Designing a minibinder against a Streptomyces STAS domain-containing protein

Target: MASPSSSYGDQAPDRHGSGPACDSRLAVTVTTGESGRSRVVVVGEIDLEEAPAFRVALDSALGAATGLDLDLTRVSFCDCSCLRVLMEIHFAALASGRTVAVSAASRCVWRLLDLTGTGEMLTAAGSGPLAGAGEGGL

Starting binder: SKAEDIKLIRRLFKFIAEERDESDFDDDELEKIFEKLEELLKKFDEDDVDDDELEEIKELIKEYFQKYYGNKKKEIYKKAKKNN

Here is the predicted structure of the unmutated complex.
Amino acid sequence: MASPSSSYGDQAPDRHGSGPACDSRLAVTVTTGESGRSRVVVVGEIDLEEAPAFRVALDSALGAATGLDLDLTRVSFCDCSCLRVLMEIHFAALASGRTVAVSAASRCVWRLLDLTGTGEMLTAAGSGPLAGAGEGGL
Amino acid sequence: SKAEDIKLIRRLFKFIAEERDESDFDDDELEKIFEKLEELLKKFDEDDVDDDELEEIKELIKEYFQKYYGNKKKEIYKKAKKNN
Repeated sequence: MASPSSSYGDQAPDRHGSGPACDSRLAVTVTTGESGRSRVVVVGEIDLEEAPAFRVALDSALGAATGLDLDLTRVSFCDCSCLRVLMEIHFAALASGRTVAVSAASRCVWRLLDLTGTGEMLTAAGSGPLAGAGEGGL
Repeated sequence: SKAEDIKLIRRLFKFIAEERDESDFDDDELEKIFEKLEELLKKFDEDDVDDDELEEIKELIKEYFQKYYGNKKKEIYKKAKKNN
């Protein structure tokens, strides 16, 4: 176990399987678009460990924008923690007169939204997910 | 696949069970849906879920989350009205 916890090199052997929630499993990129709406690209895995960071990133993006368009096509894993964050940010936007929409989603995200029936609240105009997810989903 | 759906359903049920520990939602309809889900999910620890049972579970999951988040939406509107 002469592990990387020594100070040299890689600190993290980085993935212990169990707890790489040290931010390496989730990346969020925000790009401000026209009309003040921001596009938010999310990459990685979102479970209980990533959910707080995910929520903070979305809160920050929403506070700086008139609305958010979430690109979740690169989310490789999600569960109820992810759904909770998505719904909470949706309701926070609603309460402040803003909008949050999932513009595209990966198969795992779409399956979650479809099974829970929450996709209508989270997609623009209730037309369902756009790229990819609708075809590769459940 | 059916197996992937069942895995997700069990995670969703675990979420539901943890959220009902109390308080935020005292809703008889949610409790009835939870009890039915619990009953159905006890029947299969293995691969013996037929397609009709799986569809019933999926409908109950959907009904639960739509009611759960519908309640949260109503709470947001109530708070907005109290503010002015």

All structures and binding effects here are computational predictions, not experimental measurements.

1. In the presence of E4P, L8E and L12R, predicted binding is greatly diminished relative to the starting design, our first incumbent. In binder helix 1, Glu4 hydrogen-bonds through backbone to target Arg111, Leu8 rests on Arg111, Leu112 and Leu115, and Leu12 on Cys80, Leu115 and Thr116. No replacement keeps a stable contact, and the binder docks differently. Charges probably suit this largely nonpolar patch poorly.

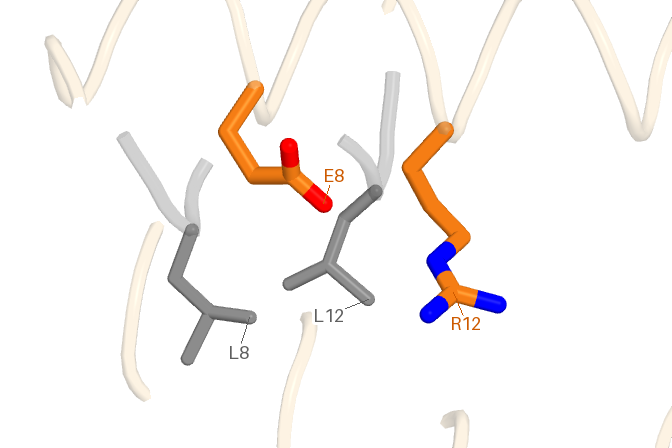
L12R and L8E, with the old binder overlaid on the new pose and no target residue near enough to draw; close-ups show old side chains gray, new ones orange and target residues blue. Only one of the repeated predictions is pictured each time, with dashes for its possible hydrogen bonds; the text counts only contacts that most of the models share.

2. The sequence containing D5N, L8Q and K73H is predicted to bind more loosely. Binder Asn5 reduces a salt bridge with target Arg111 to a hydrogen bond, and polar Gln8 retains only Leu115. In helix 3, His73 adds target Leu94 to its Phe91 contact, but binder Tyr77 loses Leu94.

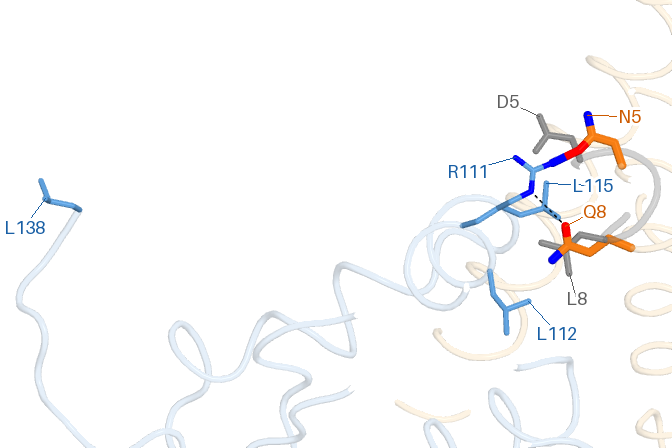
L8Q and D5N beside target Arg111, Leu112 and Leu115.

3. Carrying F15L, E19L and I76V, the binder is predicted to be stronger than the incumbent, and replaces it. In helix 1, Leu15 keeps target Cys80, Leu19 only grazes Arg84 as glutamate did, and Glu18 gains a salt bridge to Arg84. In helix 3, Val76 adds target Leu94 to Phe91 and Ala95. Smaller nonpolar side chains may seat better, but credit cannot be divided.

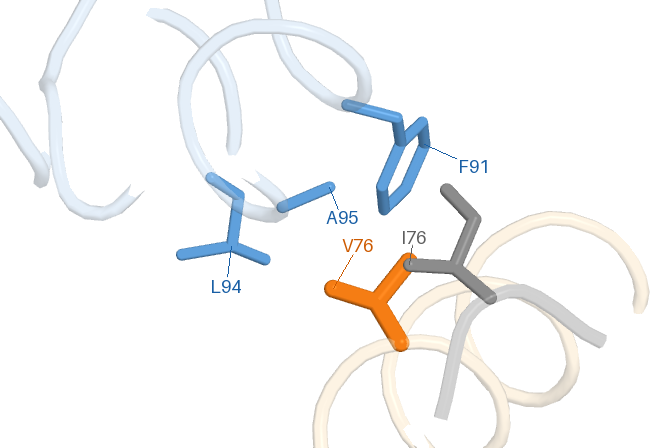
I76V beside target Phe91, Leu94 and Ala95.

4. Swapping in Y69M, K73A and Y77M, all in helix 3, is expected to leave a stronger binder, and all are carried forward. Met69 keeps target Met87, Phe91 and Met121, trading Thr118 for Leu122. Ala73 largely releases Phe91, while Met77 holds Leu94. Binder Phe65 gains target Met87 and Thr118, and binder Tyr68 gains Met87, suggesting that the trimmed helix settles more snugly.

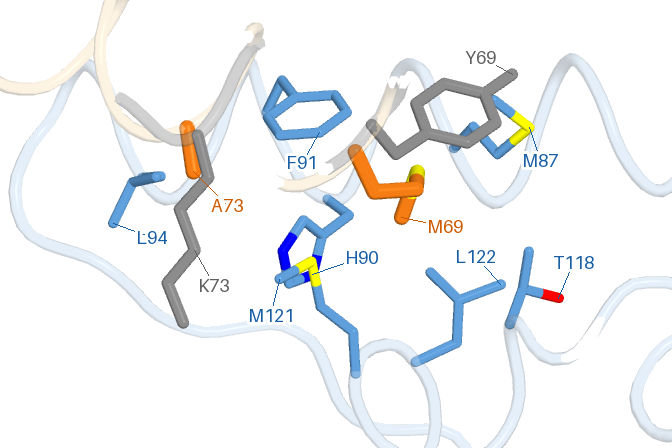
Y69M and K73A near target Met87, Phe91, Leu94, Met121 and Leu122.

5. For I6L, R11Q and A80V, the computed verdict is essentially unchanged binding, so the incumbent stays. In helix 1, position 6 remains out of contact, and Gln11 brushes target Asp79 as well as Cys80. Val80 in helix 3 firms up a glancing contact with target Ala95, without evident benefit.

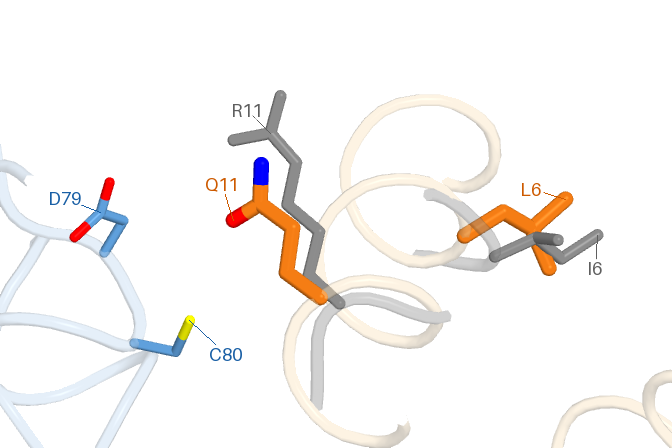
R11Q and I6L, with target Asp79 and Cys80.

6. As for L8M, K36Q and I57L, the binder ends up with about the same predicted binding. Met8 preserves contact with target Leu112 and Leu115 and adds Asp79, so another nonpolar residue seems acceptable here. Binder positions 36 (helix 2) and 57 (helix 3) make no lasting target contact.

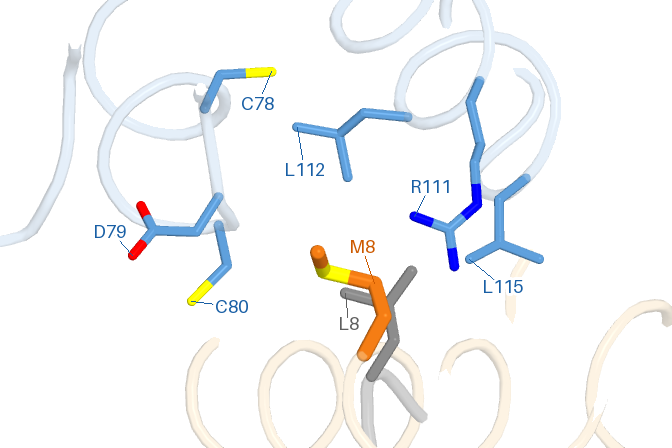
L8M beside target Asp79, Leu112 and Leu115.

7. With K14G, L37I and D47G present, modelled binding appears unaffected. These positions, in helix 1, helix 2 and a loop, engage the target neither before nor after. Binder Leu15 picks up target Leu83, too little to displace the incumbent.

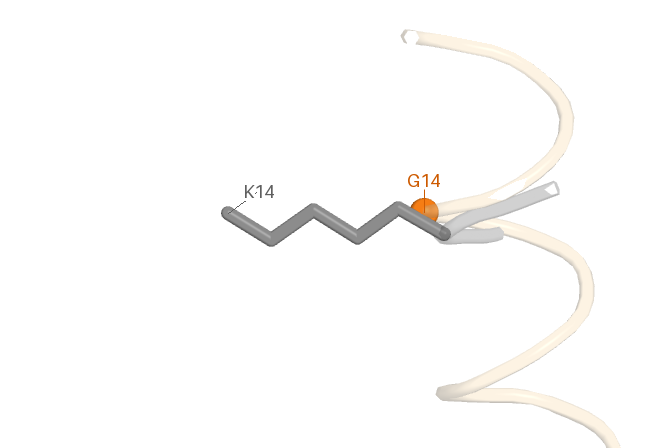
K14G, with no target residue near enough to draw.

8. The sequence containing I6L, R11Q and I61V binds with roughly unchanged predicted tightness. The first two substitutions behave as in candidate 5. In helix 3, Val61 still rests on target Thr116, so isoleucine's extra carbon seems dispensable.

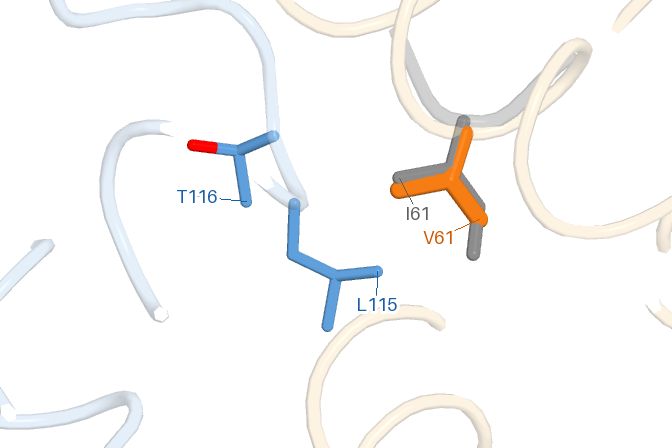
I61V beside target Leu115 and Thr116.

9. Carrying E18W, F65T and V76E, the binder is predicted to be far weaker. Trp18 lies against target Arg84 and Glu88, but the salt bridges from binder positions 18 and 22 to Arg84 vanish. Thr65 exchanges phenylalanine's broad packing on target Leu83, Met87, Thr116 and Thr118 for a hydrogen bond to the Thr116 backbone. Glu76 keeps valine's neighbors but brings charge to a nonpolar surface.

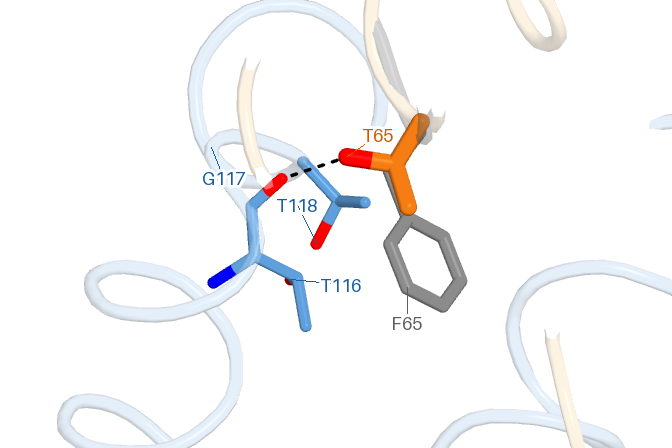
F65T near target Thr116, Gly117 and Thr118, with the old binder overlaid on the new pose.

10. Swapping in L12Y, E22D and I61S is expected to leave a much weaker binder. Tyr12 gains target Leu112 while binder Leu8 loses it, which may reflect crowding. Asp22 preserves the salt bridge to target Arg84, but small, polar Ser61 lets go of Thr116.

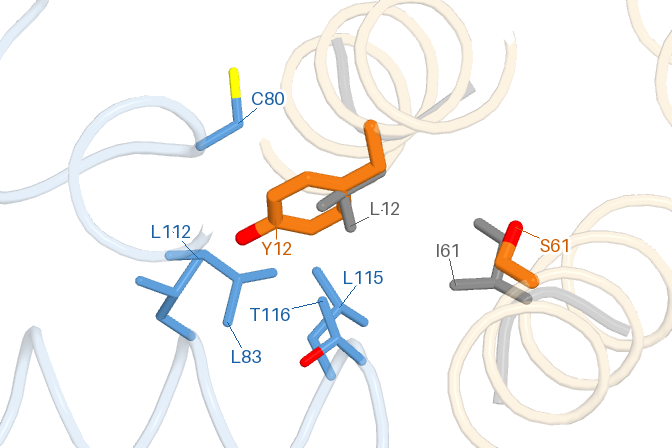
L12Y and I61S near target Cys80, Leu112, Leu115 and Thr116.

11. For R11K, E18L and K72P, the computed verdict is sharply weakened binding. Lys11 still skims target Cys80, while Leu18 forfeits the Arg84 salt bridge. Pro72 touches target Phe91 and Leu94, but binder Val76 loses both, perhaps because proline, lacking a backbone NH, distorts helix 3.

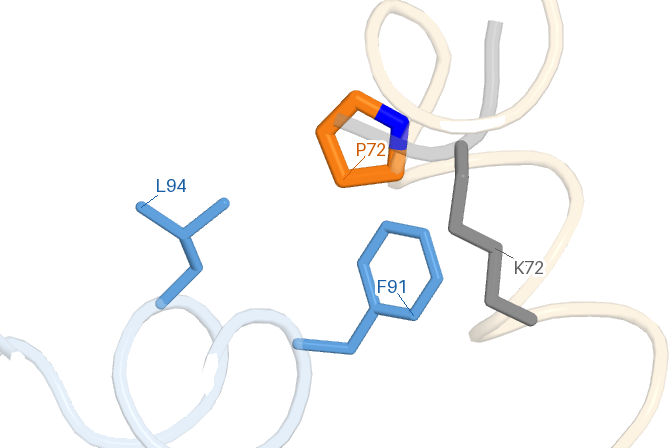
K72P beside target Phe91 and Leu94.

12. As for E4I, L8I and K62M, predicted binding ends up much as before, and the incumbent remains. Position 4 still only grazes target Arg111, and Ile8 keeps Leu115 without Leu112. In helix 3, Met62 shifts from target Leu115 and Thr116 to Thr116 and Gly117, so lysine's charge seems unnecessary there.

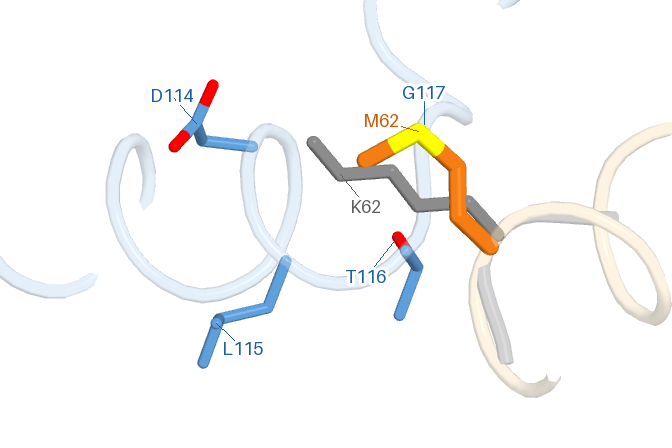
K62M beside target Leu115, Thr116 and Gly117.

13. In the presence of E4M, M69L and K72V, modelled binding appears diminished. Met4 remains marginal and Val72 keeps target Phe91. Leu69 contacts target Thr118 instead of Leu122, as tyrosine did. Binder Gln66 loses its hydrogen bond to the target Gly117 backbone, and binder Tyr68 leaves Met87. Branched side chains may fit this stretch less well.

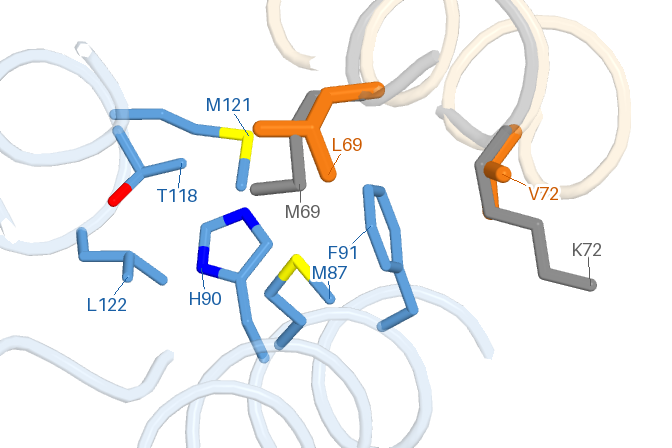
M69L and K72V near target Met87, Phe91, Thr118 and Leu122.

14. The sequence containing D5N, R11Y and K72N is predicted to bind more loosely. Tyr11 now leans on target Cys80 and Asn72 keeps Phe91, but Asn5 gives up the Arg111 salt bridge. Together with candidate 2, this suggests that the binder's negative charge matters here.

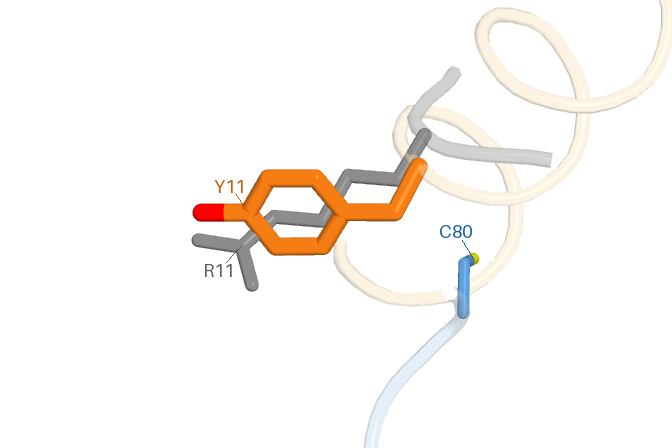
R11Y beside target Cys80.

15. Carrying L15Q, E22T and K62F, the binder is predicted to be far weaker. Gln15 keeps target Cys80 and Arg84 and adds a hydrogen bond to the Cys80 backbone, which may not repay burying an amide. Thr22 abandons the Arg84 salt bridge. Phe62 shifts from target Leu115 toward Gly117, and binder Gln66 loses its hydrogen bond there.

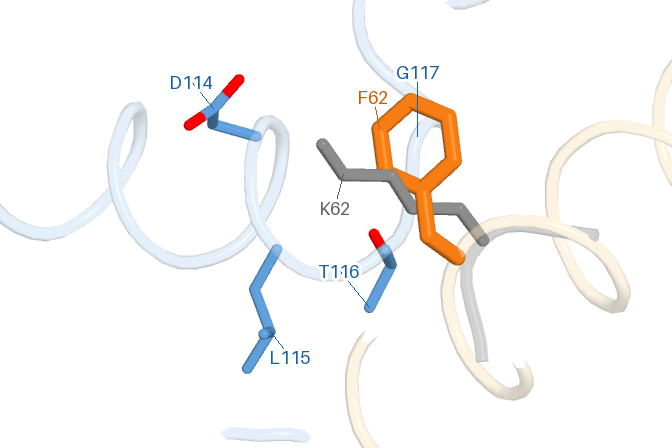
K62F beside target Leu115, Thr116 and Gly117.

16. Swapping in L12I, L19R and V76T is expected to leave a much weaker binder. Ile12 trades target Cys80 for Leu112, and the more polar Thr76 loses Phe91. Arg19 replaces a lightly touching leucine with positive charge near target Arg84, probably causing repulsion. Binder Gln66 also detaches from target Gly117.

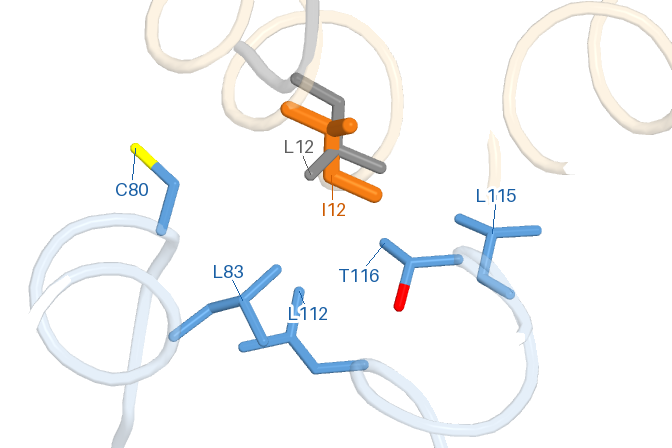
L12I near target Cys80, Leu112, Leu115 and Thr116.

17. For K62Q, F65N and V76Y, the computed verdict is greatly weakened binding. Gln62 hydrogen-bonds to the backbone of target Asp114 and Leu115, and Asn65 to that of Thr116, but position 65 loses Leu83 and Met87. Bulky Tyr76 keeps valine's partners while binder Met77 loses target Leu94. As in candidate 9, hydrogen bonding seems a poor exchange for nonpolar packing.

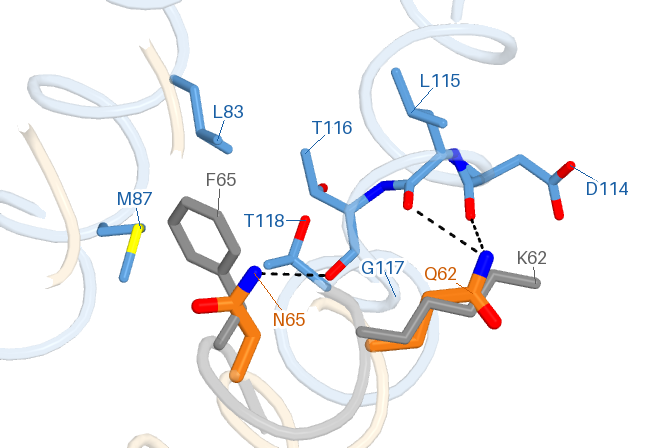
K62Q and F65N near target Leu83, Met87, Asp114, Leu115 and Thr116.

18. As for R11K, L15H and K72M, predicted binding ends up far worse. Lys11 still skims target Cys80, His15 keeps Cys80 and Arg84, and Met72 keeps Phe91. Contacts shift little and do not explain the drop, although histidine's polarity may be costly, like glutamine's at that position.

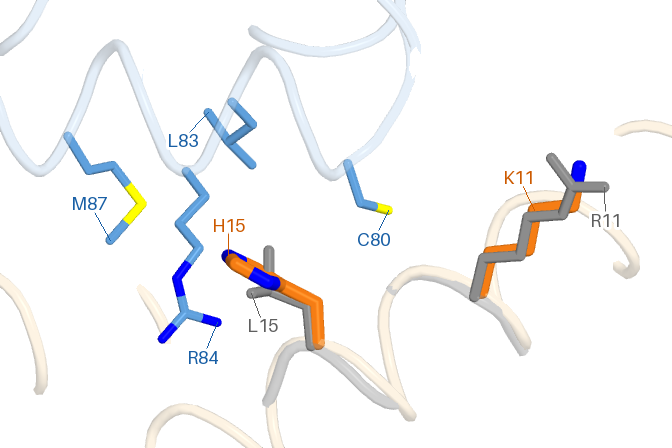
L15H and R11K near target Cys80, Leu83, Arg84 and Met87.

The best design is candidate 4, which combines F15L, E19L, Y69M, K73A, I76V and Y77M. It is predicted to bind better than the start, with a confidently modelled interface.

Final binder: SKAEDIKLIRRLFKLIAELRDESDFDDDELEKIFEKLEELLKKFDEDDVDDDELEEIKELIKEYFQKYMGNKAKEVMKKAKKNN

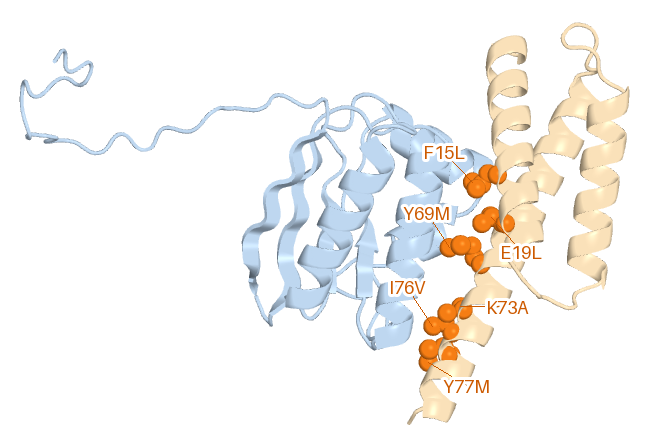
The final complex, with the target pale blue, the binder pale orange and side chains differing from the start as orange spheres.

Because substitutions came in groups, preferences at single positions are inferences. The predictions favor a nonpolar face formed by binder helices 1 and 3. Helix 1 supplies leucine, methionine or isoleucine at position 8 for target Leu115, and leucines at 12 and 15 around target Cys80. Helix 3 supplies isoleucine or valine at 61 for target Thr116, Phe65 for Leu83 and Met87, flexible Met69 for Met87, Phe91, Met121 and Leu122, and compact Val76 with Met77 around Leu94.

Around that face, the predictions favor binder Asp5 opposite target Arg111, Glu18 and Glu22 opposite Arg84, and Gln66 bonded to the Gly117 backbone. Binder Lys72, against target Phe91, is best retained, since every candidate replacing it fares worse. The predictions discourage polar or charged residues in the nonpolar face, extra bulk at binder positions 12 and 76, proline within the contacting helices, and positive charge near target Arg84.